# A nanobody against the hemin receptor, residue by residue

The surface that this nanobody covers on the hemin receptor has two parts: a cluster of helices toward the C-terminal end of the sequence, and a neighbouring stretch of loops. The binder's CDR3 and CDR1 lie mainly against the helices, while CDR2 and one face of the framework meet the loops. Every structure and every judgement about binding here comes from computation rather than experiment.

Target sequence: MDQSDAYDDELPAGIGPHEGRELELMLAGEKPLAMFNDDLPEGMEPPEIAFDPYMAEGRFAKGEVVMPAPGFKNERLRYYFYALPGEEWRTARMIEILRGLIEQHLPTTPELETETGRLLGYDDADIQVFLDRFFRPEK

Starting binder: EVQLVESGGGLVQPGGSLTLSCAASGFTISNANSAWYRQAPGKKRELVAFISTDGSTYYMDSVKGRFTISRDNAKNSVYLQMNSLRAEDTAVYYCAAIAPFSGGKSWGQGTLVTVSS

In silico complex, binder last:
Amino acid sequence: MDQSDAYDDELPAGIGPHEGRELELMLAGEKPLAMFNDDLPEGMEPPEIAFDPYMAEGRFAKGEVVMPAPGFKNERLRYYFYALPGEEWRTARMIEILRGLIEQHLPTTPELETETGRLLGYDDADIQVFLDRFFRPEK
Amino acid sequence: EVQLVESGGGLVQPGGSLTLSCAASGFTISNANSAWYRQAPGKKRELVAFISTDGSTYYMDSVKGRFTISRDNAKNSVYLQMNSLRAEDTAVYYCAAIAPFSGGKSWGQGTLVTVSS
Repeated sequence: MDQSDAYDDELPAGIGPHEGRELELMLAGEKPLAMFNDDLPEGMEPPEIAFDPYMAEGRFAKGEVVMPAPGFKNERLRYYFYALPGEEWRTARMIEILRGLIEQHLPTTPELETETGRLLGYDDADIQVFLDRFFRPEK
Repeated sequence: EVQLVESGGGLVQPGGSLTLSCAASGFTISNANSAWYRQAPGKKRELVAFISTDGSTYYMDSVKGRFTISRDNAKNSVYLQMNSLRAEDTAVYYCAAIAPFSGGKSWGQGTLVTVSS
């Protein structure tokens, strides 16, 4: 795929091409891991509602972790994950990364975002495009 | 270093207006999902407004029609225009930016909005 042309004119301003498409990509076997949290706008349907019916079919392995909510004392936030069978190690690694960012107050870096993008099933070309945009400061 | 700095808070009468600003440095705000949260004393934080990188927005029900989130890419800033302010809008308001893959949030220090007659 010609990422340059698609990225310049056709890509949405969203975070990445998987946003809003996680379930379809995972059902197709094209995405090995999706990550969500409970920090949703009031009234917005949680992705969990669309994903959980497939747990009875054995299509995904679900994982969860509850972490301190950044910036708020004594508040907690649930992160939850759906992995394809055999990809559950990605959940464990993503949880380790989240603990570093949230509990150990480690800054995110291009290297960490690259790893998390790979865990989530993005290819390296897509990852690089979003990292270049995200880490390029404006004055 | 990724930083967010909120400003524009203050004391305002019911029915008044304020514009909150969130200046970003160390990253490009248009390439991050951004949000405004608020926390009143003794209350849990609330997601007030959200703007995605594609420009899609969300507002909590109690602020719909009164608040507008926007961004100015040239100034690398996100704004919250607050109109028709009410006493229940009194809170510290926080700007947040969300990392593209890890989902890690960067937060500002907050700006206090007090709505009182």

Residues are numbered sequentially along each chain, not by an antibody scheme. Each design makes a replacement in the incumbent, the best design so far, and is compared with it.

## CDR3 at the helices, CDR2 at the loops

We begin in CDR3 with F101L. The binder's Phe101 lies among target Glu113, Thr116, Gly117, Tyr122, Ile127, Phe130 and Leu131, and its backbone hydrogen bonds to Glu113. With F101L, the modelled complex appears less stable than the incumbent, so phenylalanine stays. The variant cannot be placed on the target with confidence, which leaves no new contacts to interpret. Leucine is hydrophobic too, but it is smaller and lacks the flat ring, so it probably fills this largely nonpolar pocket less well.

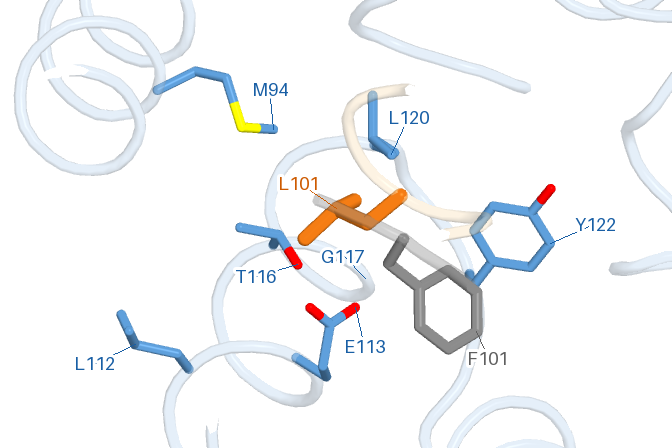
F101L laid onto the earlier design's pose, with the old side chain in gray, the new one in orange and target residues, including Glu113, Thr116, Gly117 and Tyr122, in blue. Only one of the repeated predictions is pictured each time, with dashes for its possible hydrogen bonds; only those that persist from model to model count as bonds in the text.

In CDR2, Y58L replaces a tyrosine that rests on target Pro41 and hydrogen bonds to the backbone of Glu42. The variant is predicted to be about as good a binder as the incumbent and is not kept. Leucine holds on to Pro41 and adds target Met44, but gives up the hydrogen bond. The pose shifts, rearranging framework contacts around target Phe72 and parting binder Phe27 from target Phe134. These gains and losses seem to cancel.

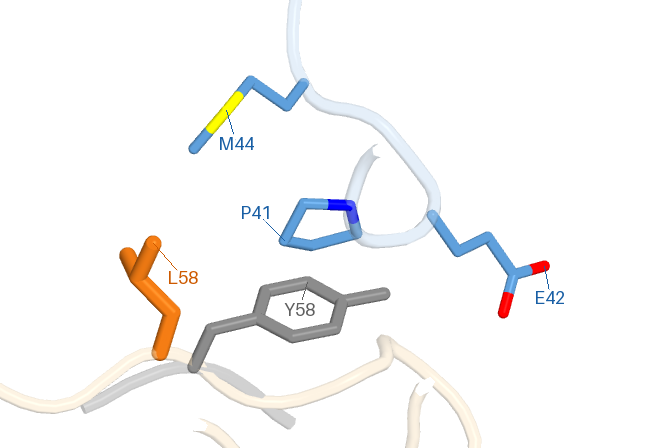
Y58L beside target Pro41, Glu42 and Met44.

Near the start of CDR3, I98E puts an acid in place of an isoleucine that only grazes target Phe134. The binder ends up with better predicted binding, and this design becomes the incumbent. Glu98 has just as little to do with Phe134, so the contacts do not explain the gain. An effect on the loop's conformation or the binder's charge is possible, but that is conjecture.

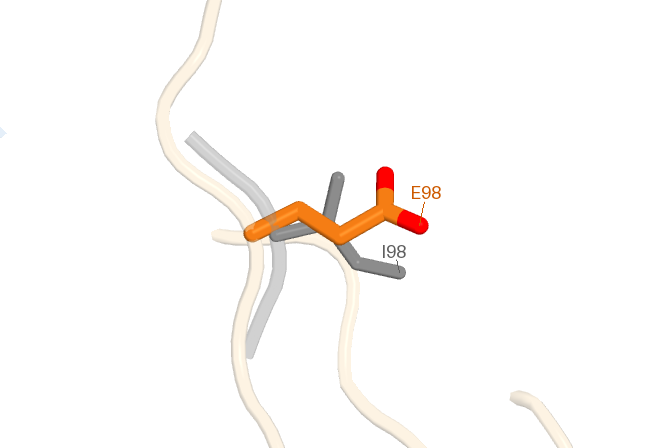
I98E, with no target residue near enough to be drawn.

F101W enlarges the ring that sits in the helical pocket, between target Gly117, Tyr122, Ile127, Phe130 and their neighbours. Grafting it onto the incumbent greatly loosens the predicted grip, and it is discarded. No reliable bound arrangement emerges. The indole is probably too bulky for the space. With both a smaller and a larger hydrophobic residue falling behind, the pocket appears to select for the shape of phenylalanine.

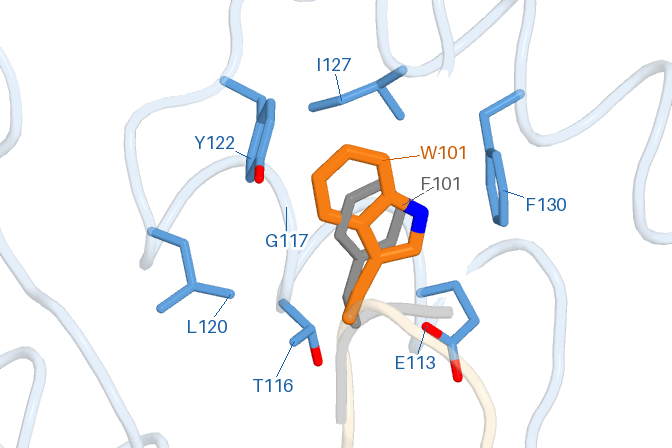
F101W among target Glu113, Thr116, Gly117, Leu120, Tyr122, Ile127 and Phe130.

Back in CDR2, T53A trims a threonine that has no consistent contact with the target in the incumbent. Predicted affinity comes out about level, and Thr53 is retained. Alanine finds no steady partner either, and elsewhere binder Arg45 stops packing against target Glu75. The threonine side chain evidently contributes little in this pose.

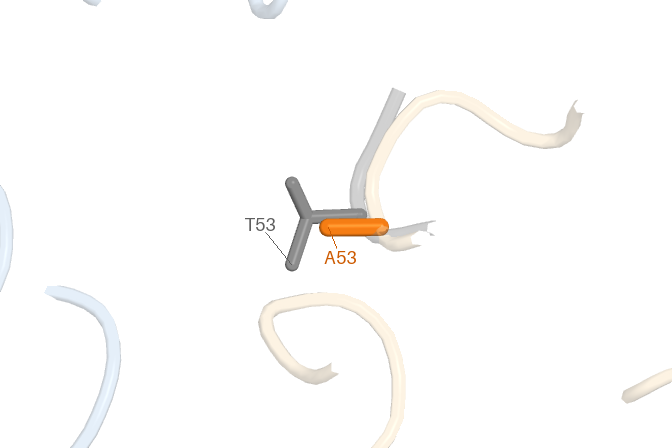
T53A, with no target residue within drawing distance.

## CDR3 around target Glu113

The binder is next changed by A99G, which removes the methyl group of an alanine lying against target Glu113. A large impairment of predicted binding follows, and Ala99 stays. The model gives no trustworthy pose for the variant. Glycine takes away packing surface and frees the backbone, so the loop may be less able to hold binder Phe101 in position.

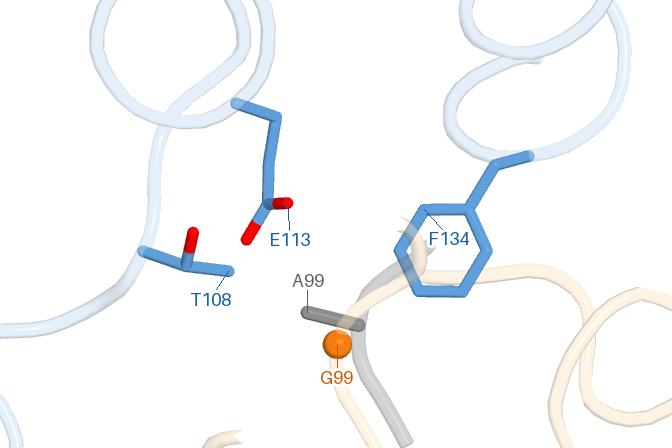
A99G near target Thr108, Glu113 and Phe134.

S102R replaces a serine whose backbone hydrogen bonds to target Glu113 and Thr116, while its side chain bonds to Glu113 and touches Thr116. Carrying this replacement, the computed complex looks far less stable than the incumbent, which stands. The position of the variant on the target is uncertain. Arginine could in principle pair with the glutamate, but it is probably too long to reproduce the short bond that a hydroxyl makes so close to the backbone.

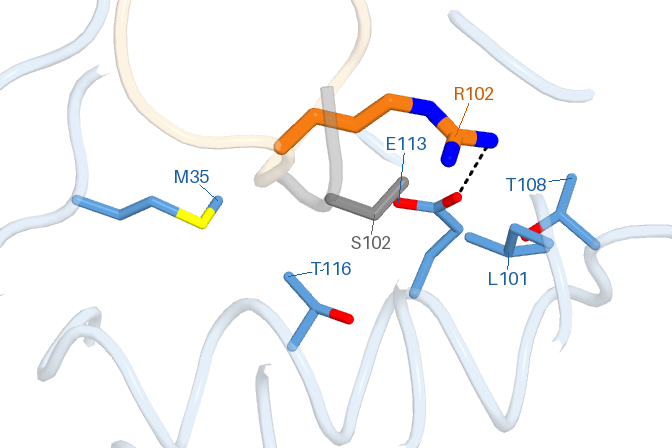
S102R with target Met35, Leu101, Thr108, Glu113 and Thr116.

## CDR1 and the target's C-terminal segment

T28M alters a residue that is joined to target Phe134 by a hydrogen bond between the two backbones. This design is expected to bind about as well as the incumbent and is not carried forward. Methionine preserves the bond and lays its side chain along target Arg136 and Glu138. Those are charged residues in the terminal loop, where extra nonpolar contact may be worth little.

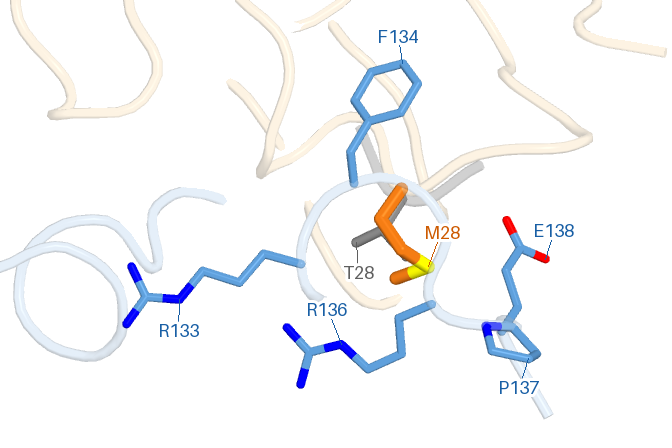
T28M alongside target Arg133, Phe134, Arg136, Pro137 and Glu138.

N31S shortens an asparagine that leans on target Arg133 and hydrogen bonds to both its backbone and its side chain. In the model the binder ends up binding better, so Ser31 joins Glu98 in the incumbent. Serine loses the bond to the arginine side chain, but keeps the backbone bond and the packing, and it also touches target Phe134. The smaller polar residue probably lets CDR1 settle more snugly against the end of the helix.

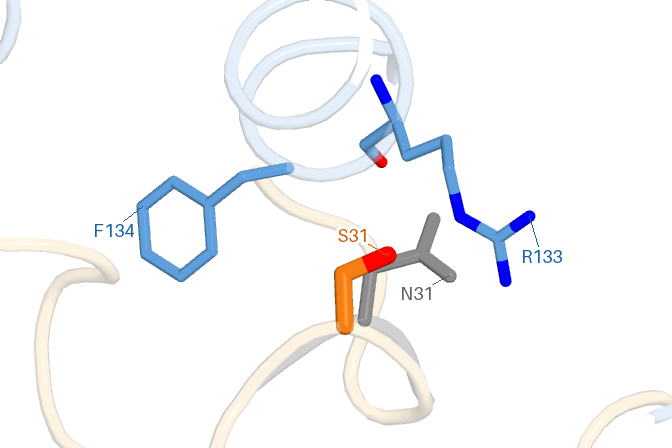
N31S against target Arg133 and Phe134.

## The flanks of CDR3

G104V adds a branched side chain where the binder's glycine only brushes target Leu101. Building it into the incumbent tightens the predicted grip, and Val104 is carried forward with Glu98 and Ser31. Valine nestles against target Leu101 and Ile102. The pose also shifts: binder Lys44 reaches target Lys73 and binder Arg45 makes a backbone bond with target Gly71, while some framework contacts with target Phe72 and Glu75 disappear. Covering the hydrophobic patch is the likeliest source of the gain, although a stiffer loop or the altered pose could contribute.

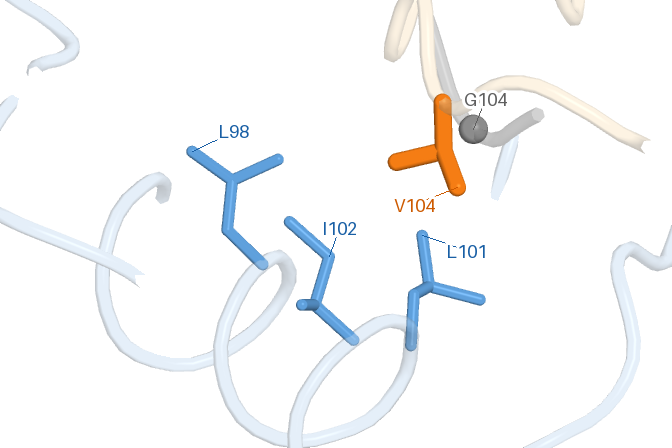
G104V facing target Leu98, Leu101 and Ile102.

P100R exchanges a proline that sits against target Glu113, Leu131 and Phe134 for a long, positive side chain. The result is a loss of predicted affinity, and Pro100 remains. Arginine forms a salt bridge with target Glu19, bonds through its backbone to Glu113 and touches Phe130 and Leu131, but the pose moves and its contact with Phe134 goes. The new polar interactions apparently do not make up for proline's compact fit and its restraint on the loop.

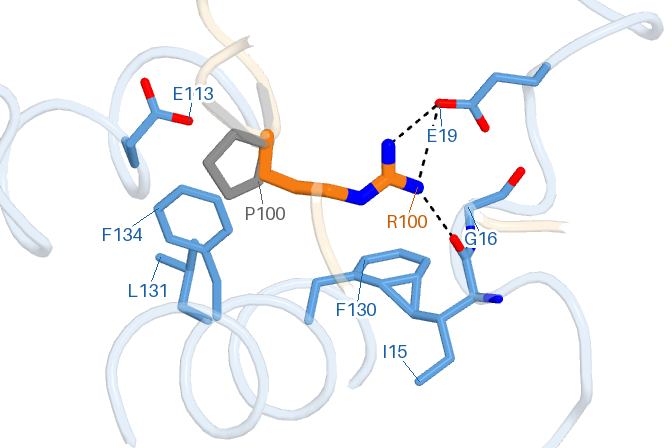
P100R with target residues including Glu19, Glu113, Phe130, Leu131 and Phe134.

The replacement K105D reverses the charge of a lysine that forms a salt bridge with target Asp39. Computed binding is impaired, so the lysine is kept. The new aspartate sits close to Asp39, with negative charge facing negative charge. In the shifted pose, binder Arg45 pairs with Asp39 instead and leaves target Gly71. Turning an attraction into a repulsion is the likely cost, and the substitute salt bridge does not seem to cover it.

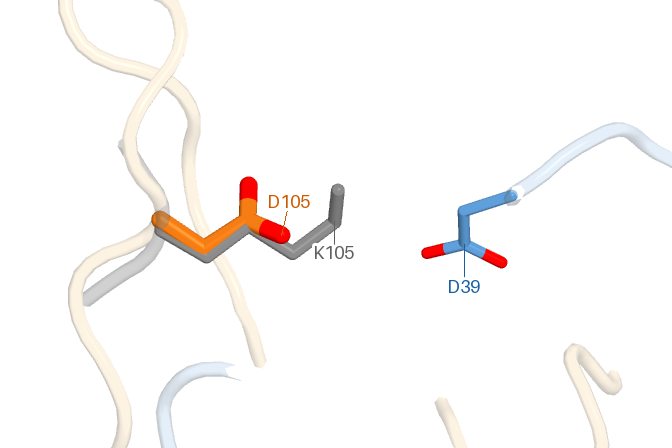
K105D next to target Asp39.

## The CDR1 edge and the CDR3 face

T28D places an acid in CDR1. In the present incumbent, Thr28 hydrogen bonds to the backbones of target Arg133 and Arg136, in addition to its main-chain bond with Phe134. With T28D, the modelled complex appears about as stable as the incumbent, which is unchanged. Aspartate keeps the main-chain bond but loses the threonine's other bonds, and binder Ser31 and Asn76 also lose hydrogen bonds. In exchange, target Lys139 meets Asp28 and the backbones of binder Gly26 and Asn73. Threonine, methionine and aspartate may fare alike because the bond they share needs no particular side chain.

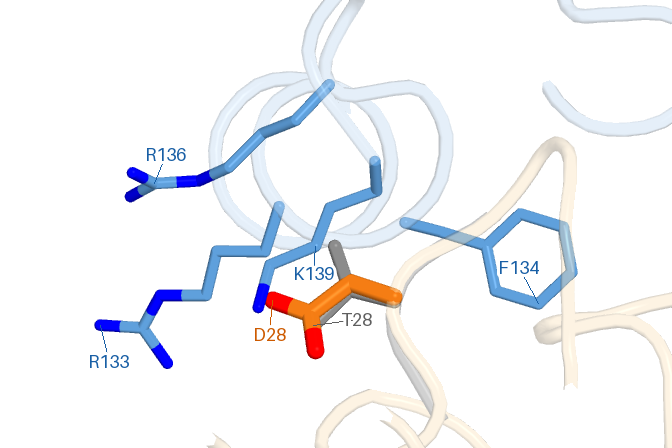
T28D near target Arg133, Phe134, Arg136 and Lys139.

S102R now comes up in a binder that carries Ser31 and Val104, where Ser102 still hydrogen bonds to target Glu113 and Thr116. The variant is predicted to be a far worse binder than the incumbent and is dropped. This time there is a pose to inspect, and it has shifted: arginine reaches target Glu19 for a salt bridge, and the bonds to Glu113 and Thr116 are gone. The large penalty in both backgrounds suggests that serine's close network is worth much more than an ion pair farther away.

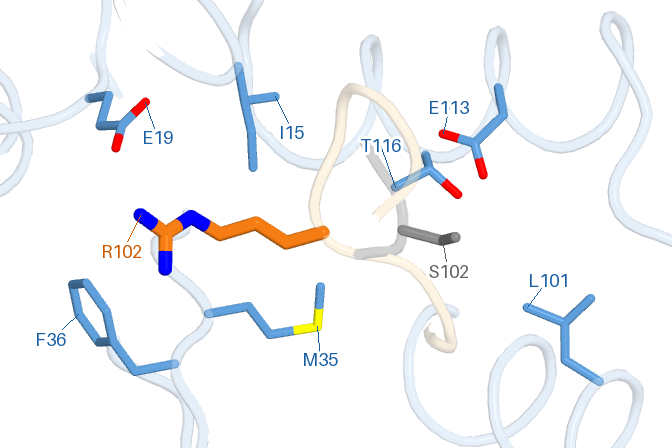
S102R with target residues including Glu19, Met35, Leu101, Glu113 and Thr116.

V104L lengthens the side chain that lies on target Leu101 and Ile102. The binder ends up with weaker predicted binding, and valine stays. Leucine keeps both partners and also reaches target Pro70. Meanwhile the framework gives up contacts with target Gly71 and Lys73 and gains others with target Asp39, Phe72 and Glu75. The contacts alone do not account for the loss. Since valine outranks both glycine and leucine, the site may suit a compact, beta-branched residue that covers the patch and steadies the backbone.

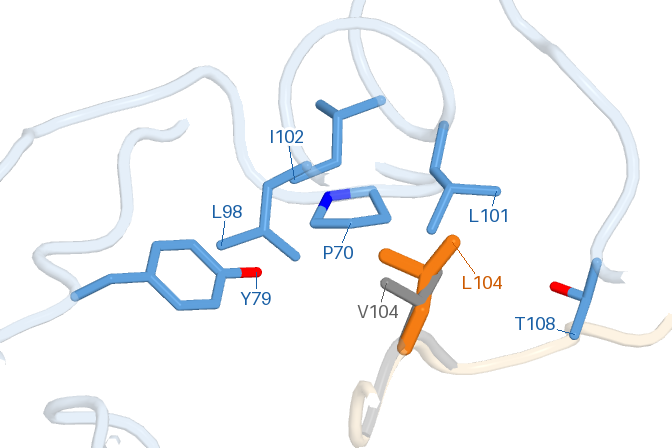
V104L with target residues including Pro70, Leu98, Leu101 and Ile102.

## The interface as a whole

The best design is N31S/I98E/G104V. It is predicted to bind far better than the starting nanobody, and its interface is modelled with confidence.

Final binder: EVQLVESGGGLVQPGGSLTLSCAASGFTISSANSAWYRQAPGKKRELVAFISTDGSTYYMDSVKGRFTISRDNAKNSVYLQMNSLRAEDTAVYYCAAEAPFSGVKSWGQGTLVTVSS

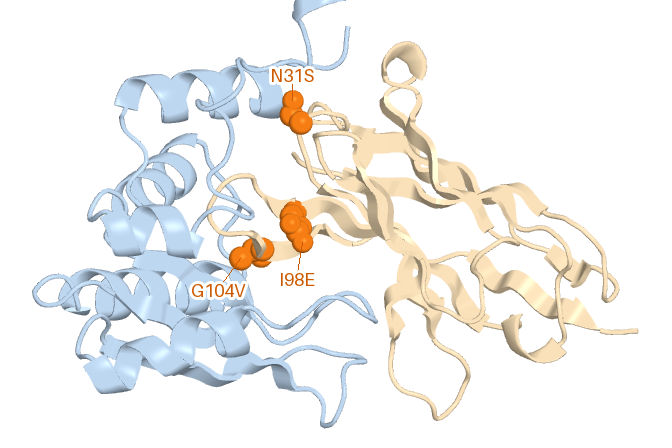
The whole final complex, with the target in pale blue, the binder in pale orange and the side chains of N31S/I98E/G104V as orange spheres.

The predictions favor a binder whose CDR3 fits the target's helices closely. Binder Phe101 occupies the pocket lined by target Gly117, Tyr122, Ile127, Phe130 and Leu131. Compact Ala99 and Pro100 precede it, and Ser102 follows with a small hydroxyl side chain that helps tie the loop to target Glu113 and Thr116. Farther along the binder, the preference is for valine at 104, against target Leu101 and Ile102, and for a positive charge at 105, opposite target Asp39. Glutamate is favored over isoleucine at binder position 98, though the contacts do not say why.

In CDR1, the models prefer a small polar residue at 31, against target Arg133 and Phe134. Binder positions 28, 53 and 58 tolerate the replacements tried without benefiting from them. Framework residues such as Tyr37, Arg45 and Trp107 cover the target's loops, but they are never varied, so their importance is untested.

The predictions argue against resizing the side chains at binder positions 101 and 104, putting glycine at 99, putting arginine at 100 or 102, and placing an acid opposite target Asp39. On this surface, a new salt bridge or an extra contact is not expected to repay the loss of a close fit in CDR3.